Client: Which surface does this minibinder cover? The target is a YgjP-like metallopeptidase domain-containing protein from Betaproteobacteria.

Target sequence: MRQARQIFQQRLDHFAPLLGVQWKKLALSNAATRWGSARSDGSIRLNWRLLHFRMPVLDYVVAHELSHLRVMNHSAHFWAVVSSVVPDYPALRQQLKTETVPSWR

Starting binder: MSELERLKRRLERLALRILRNPNDRRARREFMRTLKRANELEDRIEDEENGYPPGGRWYDFGDYSEEYVDEAVHRFLYLYRQMRQ

Here is the predicted structure of the unmutated complex.
């Protein structure tokens, strides 16, 4: 958990100036329904289980949440903002989906 | 059992139905409706735990539209199973 917070802070500080935003608070999340969330006051939540994935995937989620500080929906404008700092986001989004395929029985 | 736990168990059952039959449109709609409700409850719990003022709007990672159902199913099952381990 301490290592997760450190890594997330480093990545937030990397992307925030590239996106022209400022974040104010990071909380680690243990939610089952989301990878992360953002609030207009600069609050960011990131699921600590994102550390199970490679750094580019984690970076995509970080950039996704920071982009919500500029665009508060999932419009074409929002995705253009994400793409400006993570141009490969469609592949990374697909990688998240394929790496979360349930392990059966 | 809390309302959130009941919703998560329902989400698990719906997710398995969707994986078994991806064309089950009723299960897909019910999953997304239930997921939104569960997410709202998780927001309230985490707001309380972290001292956030009530009434703030969170913009969550996943969209709740039909095109995101499969992504949301995989995400939920992955995260839900990790929590139980």
């Amino acid at each position: 958990m301490r290592q997760a917070r450190q890594i997330f802070q480093q990545r937030l500080d990397h992307f925030a100036p590239l996106l022209g935003v400022q974040w104010k608070k990071l909380a680690l999340s243990n939610a089952a329904t989301r990878w992360g969330s953002a609030r207009s006051d600069g609050s960011i939540r990131l699921n600590w289980r994102l550390l199970h994935f490679r750094m580019p995937v984690l970076d995509y989620v970080v950039a996704h949440e920071l982009s919500h500080l500029r665009v508060m929906n999932h419009s074409a404008h929002f995705w253009a903002v994400v793409s400006s700092v993570v141009p490969d986001y469609p592949a990374l989004r697909q990688q998240l989906k394929t790496e979360t395929v349930p392990s059966w029985r | 059992m809390s309302e959130l736990e009941r919703l998560k168990r329902r989400l698990e059952r719906l997710a398995l139905r969707i994986l078994r039959n991806p064309n089950d449109r009723r299960a897909r709609r019910e999953f997304m409706r239930t997921l939104k409700r569960a997410n709202e409850l998780e927001d309230r719990i985490e707001d309380e735990e972290n001292g956030y003022p009530p009434g703030g709007r969170w913009y969550d990672f996943g969209d709740y539209s039909e095109e995101y159902v499969d992504e949301a199913v995989h995400r939920f099952l992955y995260l839900y199973r990790q929590m139980r381990q």

Consultant: It covers the target's Asn30–Trp35 loop, the adjoining strands with Arg39 and Arg45, and helices bearing Arg49, His64 and Arg93. The binder meets these mainly with helix 2, helix 3 and the loop between them. Structures and outcomes here are computed, with each verdict resting on a predicted interface score rather than an experiment.

Client: What does p.Glu42Leu/p.Asp70Ser do?

Consultant: It ranks level with the parent sequence, which stays. Binder Glu42 hydrogen-bonds to target Ala32 and Thr33 and pairs with Arg34; leucine only grazes that loop. Binder Asp60 picks up the Arg34 salt bridge, perhaps compensating. Position 70 hardly reaches the target either way.

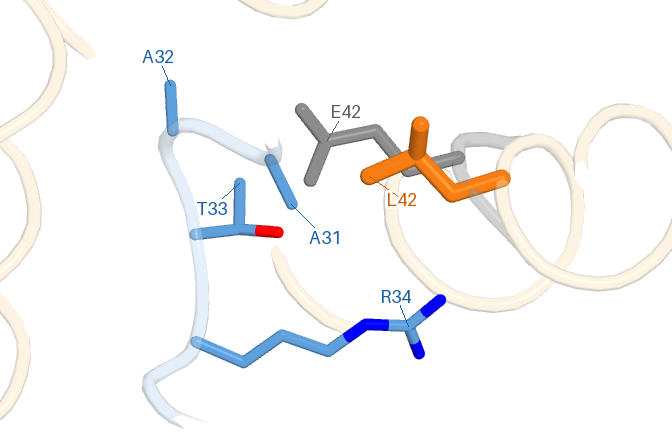
p.Glu42Leu beside target Ala31 to Arg34, with the old side chain gray, the new one orange and target residues blue. Only one of the repeated predictions is pictured each time, with dashes for its possible hydrogen bonds; only those that persist from model to model count as bonds in the text.

Client: And p.Asp43Trp/p.Arg75Asn?

Consultant: This mutant underperforms in silico. Binder Asp43 forms salt bridges with target Arg34 and Arg45, whereas tryptophan only rests against Arg34. Binder Arg75 bonds to the target's Thr33 backbone and lies along Arg34 and Trp35; the shorter asparagine reaches just Trp35. Either loss could matter.

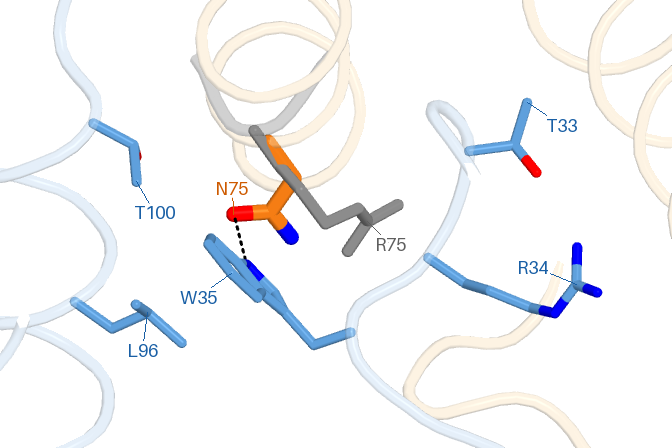
p.Arg75Asn with target Thr33, Arg34 and Trp35.

Client: How about p.Arg75Ile/p.Tyr78His/p.Leu79Gln?

Consultant: Predicted binding is weaker. Isoleucine cannot make Arg75's hydrogen bond. Binder Tyr78 sits against target Trp35, Phe53 and Thr100 and bonds to His52, but histidine keeps only Trp35. Gln79 swaps packing on target Arg49 for a hydrogen bond. The changes around Trp35 may share the blame.

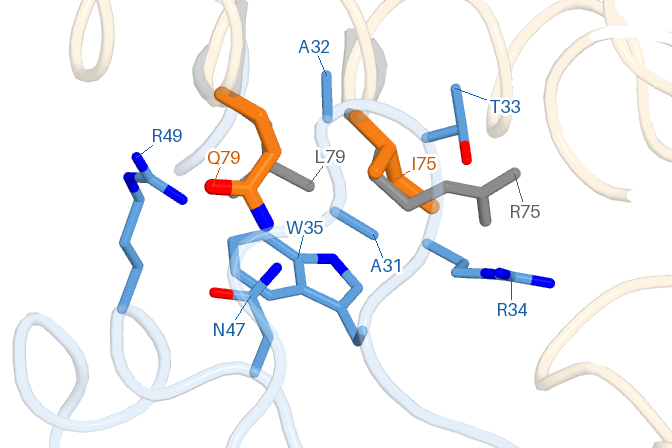
p.Leu79Gln and p.Arg75Ile near target Ala32, Thr33, Trp35 and Arg49.

Client: What happens with p.Leu19Phe/p.Arg75Gln/p.Phe76His?

Consultant: It is inferior by the score. Phe19 keeps leucine's contacts with target Pro102 and Trp104, and His76 adds a bond to the target's Ala32 backbone. Gln75, however, bonds to target Trp35 and lets go of Thr33 and Arg34. Losing Arg75 is a recurring suspect, though never isolated.

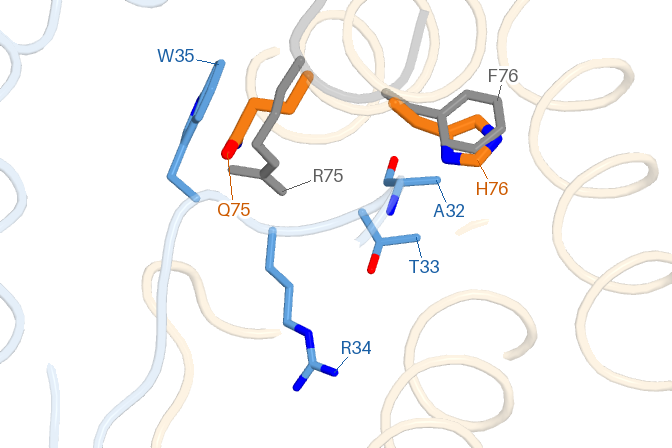
p.Arg75Gln and p.Phe76His alongside target Ala32 to Trp35.

Client: Does p.Arg57Glu/p.Met83Val change anything?

Consultant: Predicted binding is about the same. Binder loop position 57 only skims the target with either charge. At the end of helix 3, valine gives up methionine's packing on target Ala32, apparently at little cost.

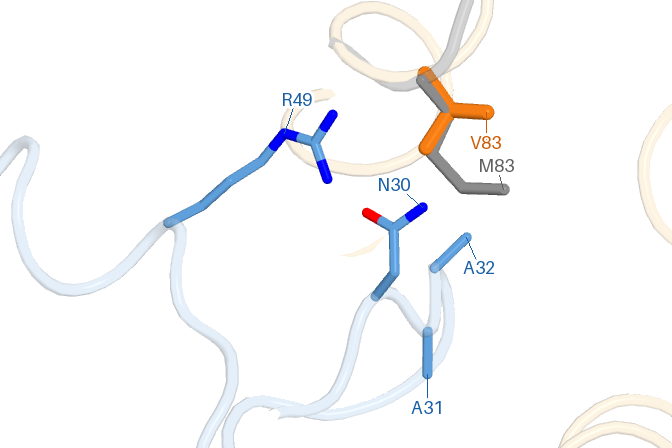
p.Met83Val near target Asn30, Ala32 and Arg49.

Client: What of p.Tyr52Val/p.His74Ser/p.Gln82Glu?

Consultant: It ties with the parent sequence. In the binder's loop, Val52 leaves target Lys25 and Ser43 for Arg39. Binder His74 bonds to the target's Lys97 backbone and touches Thr100 and Val101, while serine retains only Thr100. Glu82 lies against target Arg49 as glutamine does. The lost contacts seem dispensable.

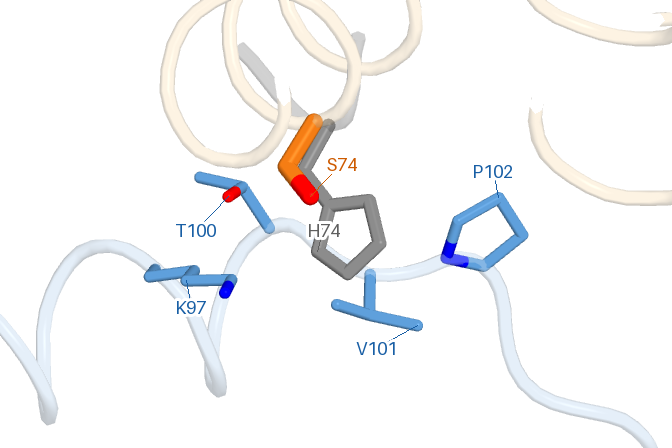
p.His74Ser facing target Lys97, Thr100 and Val101.

Client: And p.Pro53Glu/p.Arg57Glu/p.His74Ser?

Consultant: The score is essentially unchanged. Binder position 53 loses its backbone bond to target Arg39, Glu57 stays peripheral, and Ser74 again keeps only Thr100. Neither added acid forms a salt bridge, suggesting that negative charge near an arginine is not enough.

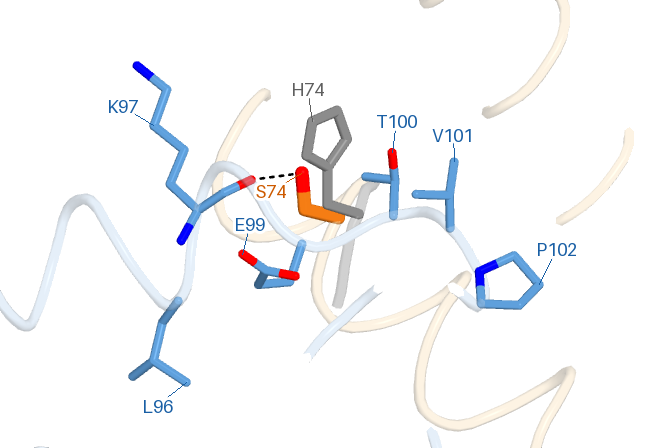
p.His74Ser amid target Lys97, Thr100, Val101 and Pro102.

Client: How does p.Asp63Thr/p.Met83Gln fare?

Consultant: It outperforms the parent sequence in silico and takes its place. In the binder's loop, Thr63 packs against the target's His74, which aspartate scarcely reaches. Gln83 trades methionine's Ala32 contact for a hydrogen bond to the target's Asn30 backbone, a natural job for a long side chain tipped with an amide. Either could explain the gain.

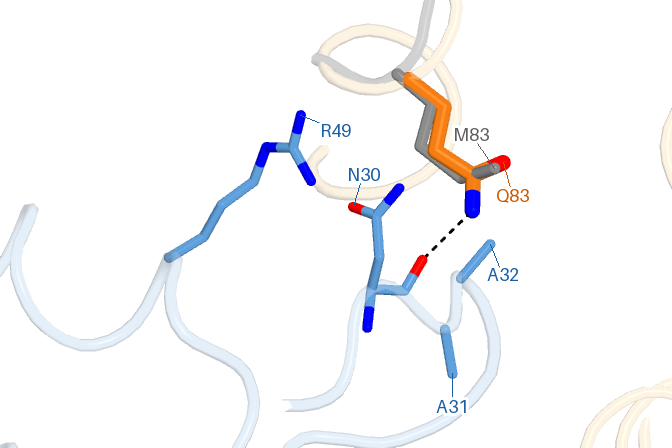
p.Met83Gln beside target Asn30, Ala31 and Ala32.

Client: What does p.Asp70Ala/p.Arg75Val do to that parent sequence?

Consultant: The mutant ranks lower. Position 70 still only brushes target Lys97. Val75 keeps target Trp35 but loses the Thr33 bond and the Arg34 packing. Since serine is tolerated at 70 in an earlier mutant, removing Arg75 is the likelier cause.

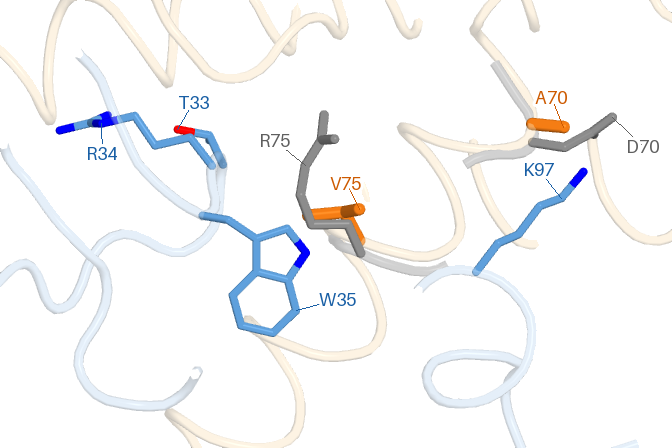
p.Arg75Val and p.Asp70Ala with target Thr33, Arg34, Trp35 and Lys97.

Client: And p.Asn39Gln/p.Asn50Asp/p.Arg81Asn?

Consultant: Predicted binding is stronger, so this becomes the parent sequence. On helix 2, Asn39 contacts target Thr33; the longer glutamine bonds to its backbone and also reaches Arg34. Asp50 keeps the backbone bond to target Lys25 and adds a salt bridge with Arg45, although binder Asp43 loses its own. Asn81 drops a marginal contact. Closer fit and a well-placed acid are plausible reasons, but they cannot be separated.

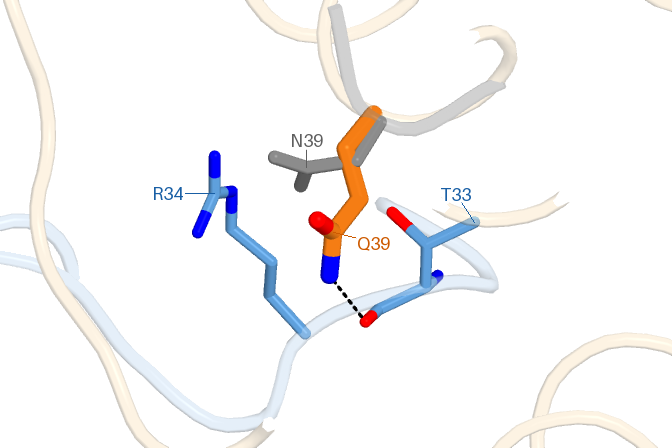
p.Asn39Gln against target Thr33 and Arg34.

Client: What about p.Asp60Asn/p.Asp70Glu/p.Tyr78Glu?

Consultant: It is far inferior by the score, and the binder docks differently. Binder Asp60 loses its salt bridge to target Arg34 and its backbone bonds to target His68 and His74. Neither Glu70 nor Glu78 holds a steady contact. Placing a charge where Tyr78 meets the aromatic target residues Trp35 and Phe53 is a plausible cause, though the shift blurs the evidence.

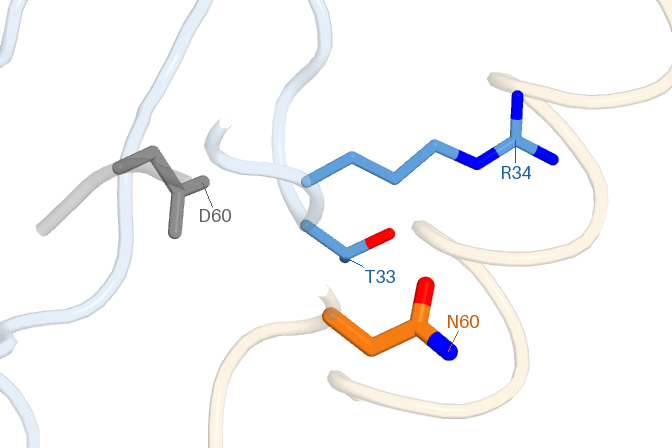
p.Asp60Asn near target Thr33 and Arg34, with the old binder laid onto the new pose.

Client: Where does p.Asp60Gln/p.Glu67His rank?

Consultant: Alongside the parent sequence, which is kept. Gln60 also gives up aspartate's bonds and merely grazes target Arg34, while His67 loses a faint contact with target Arg93. Asp60 thus seems replaceable, which points further toward Tyr78 in the previous mutant.

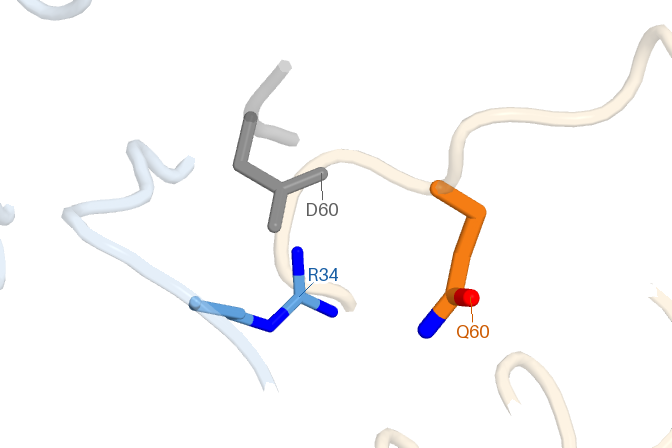
p.Asp60Gln near target Arg34, with the old binder laid onto the new pose.

Client: How does p.Glu42Arg/p.Phe61Val/p.Leu79Phe compare?

Consultant: It underperforms severely in silico, and the binder cannot be placed reliably, so new contacts are unknown. In the parent sequence, Glu42 bonds to the target's Ala32–Thr33 stretch, Phe61 rests on target His64, and Leu79 fits against Ala32, Trp35 and Arg49. Repulsion near target Arg34, a shrunken loop anchor or crowding at 79 could each contribute.

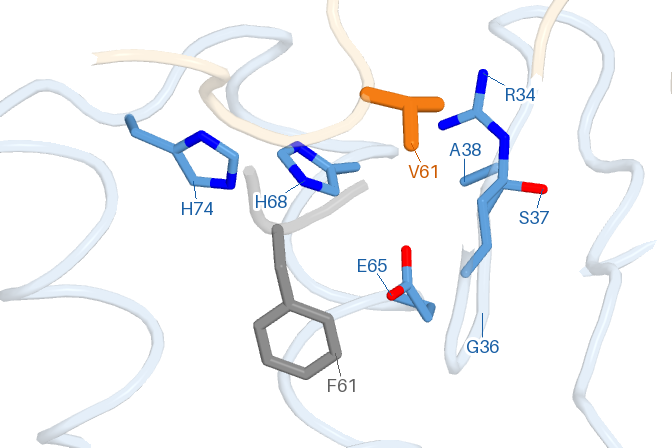
p.Phe61Val near target Gly36, Glu65 and His68, with the mutant laid onto the parent's pose.

Client: And p.Arg57Thr/p.Glu71Gly/p.Leu79Ile?

Consultant: Predicted binding is much weaker. Thr57 gains a backbone bond to target Ala38 and touches Met72, but both helix 3 positions disengage. Gly71 loses the salt bridge to target Arg93 and the packing on Lys97, and Ile79 has none of leucine's contacts. Glycine and β-branched isoleucine both favor helices less than the residues they replace, which may add to the damage.

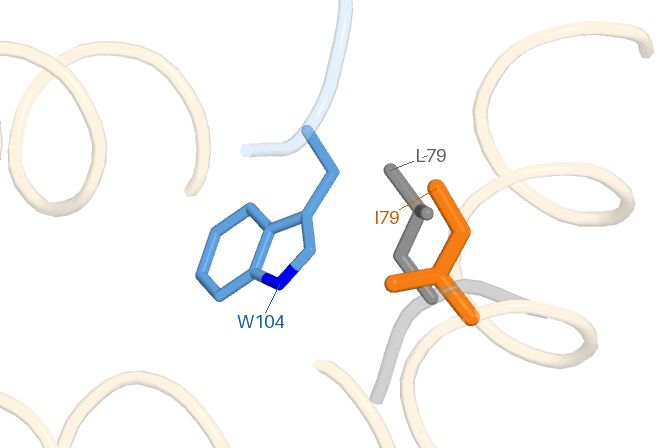
p.Leu79Ile with target Trp104, the old binder laid onto the new pose.

Client: What does p.Glu42Asp/p.Glu46Lys/p.Asp50Glu give?

Consultant: It ranks far lower, with no trustworthy model of the complex. In the parent sequence, Glu46 bonds to target Ser29 and the Asn30 and Ala31 backbone, and joins Asp50 in pairing with target Arg45. Lysine there would probably repel that arginine. The other substitutions keep their charge but alter their reach, which may also matter.

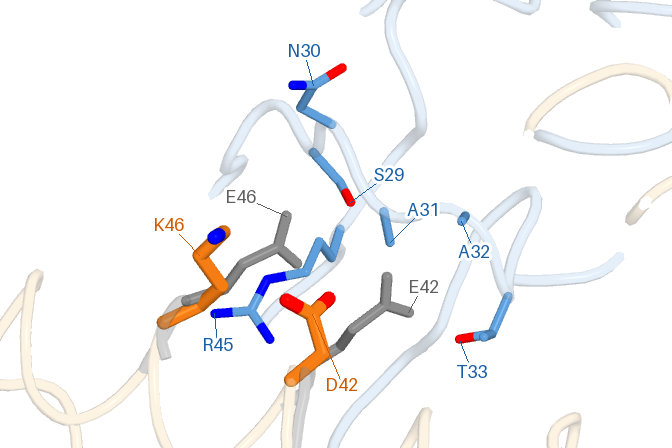
p.Glu46Lys and p.Glu42Asp near target Ser29, Thr33 and Arg45, with the mutant laid onto the parent's pose.

Client: How about p.Asp50Asn/p.Gln83Met?

Consultant: The mutant is inferior by the score. Both positions revert to their starting residues. Asn50 loses the salt bridge to target Arg45, although binder Asp43 regains one, and Met83 touches target Ala32 without bonding to Asn30. This suggests that at least one of Asp50 and Gln83 contributes to the earlier gains.

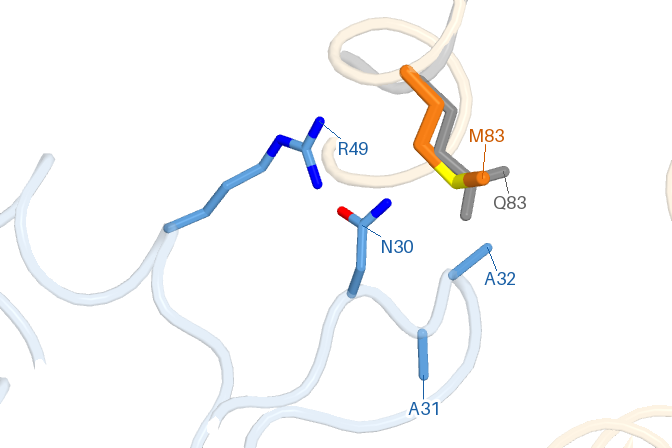
p.Gln83Met next to target Asn30 and Ala32.

Client: And p.Glu42Arg/p.Phe61Leu?

Consultant: Predicted binding is far weaker, and no dependable pose emerges, even with Leu79 intact. Arginine would replace Glu42's hydrogen-bond acceptors with a positive charge near target Arg34, and leucine removes the ring resting on target His64. Position 42 accepts leucine in an earlier mutant, so any harm there probably comes from arginine's charge or size. Phe61 changes alongside it both times, leaving the culprit unresolved.

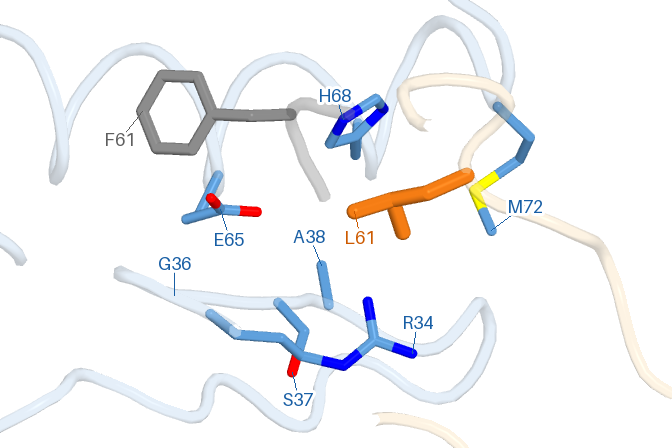
p.Phe61Leu near target Gly36, Glu65 and His68, with the mutant laid onto the parent's pose.

Client: Which design comes out best overall?

Consultant: The one carrying p.Asn39Gln/p.Asn50Asp/p.Asp63Thr/p.Arg81Asn/p.Met83Gln. It ranks far higher than the starting binder, and its interface is predicted with confidence.

Final binder: MSELERLKRRLERLALRILRNPNDRRARREFMRTLKRAQELEDRIEDEEDGYPPGGRWYDFGTYSEEYVDEAVHRFLYLYNQQRQ

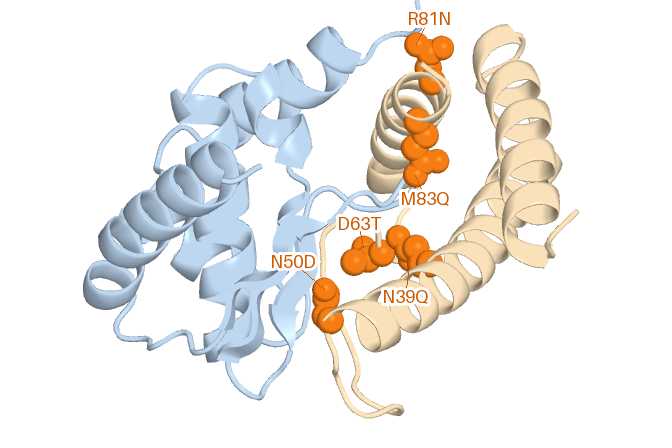
The whole final complex, with the target pale blue, the binder pale orange and side chains that differ from the start as orange spheres.

Client: So what does this target want from a binder?

Consultant: The predictions favor an acidic face on helix 2, with binder Asp43 facing target Arg34, and Glu46, Asp47 and Asp50 around target Arg45. They also favor long polar side chains that bond to the backbone of the target's Asn30–Trp35 loop: Gln39, Gln83 and especially Arg75, since every mutant replacing it ranks lower.

On helix 3, they favor aromatic Tyr78 and aliphatic Leu79 against target Trp35, with Glu71 paired to target Arg93. In the binder's loop, Thr63 accompanies a gain and Phe61 looks worth keeping. Trp58 and Tyr59 line the target's strands there but are untested. Binder positions 52, 53, 57, 60, 67, 70, 74 and 82 each tolerate some change, despite several having visible contacts.

The predictions argue against positive charge at binder positions 42 and 46, a shorter side chain at 75, an acid at 78, glycine at 71 and loss of the ring at 61. Every mutant combines substitutions, so each of these preferences remains an inference.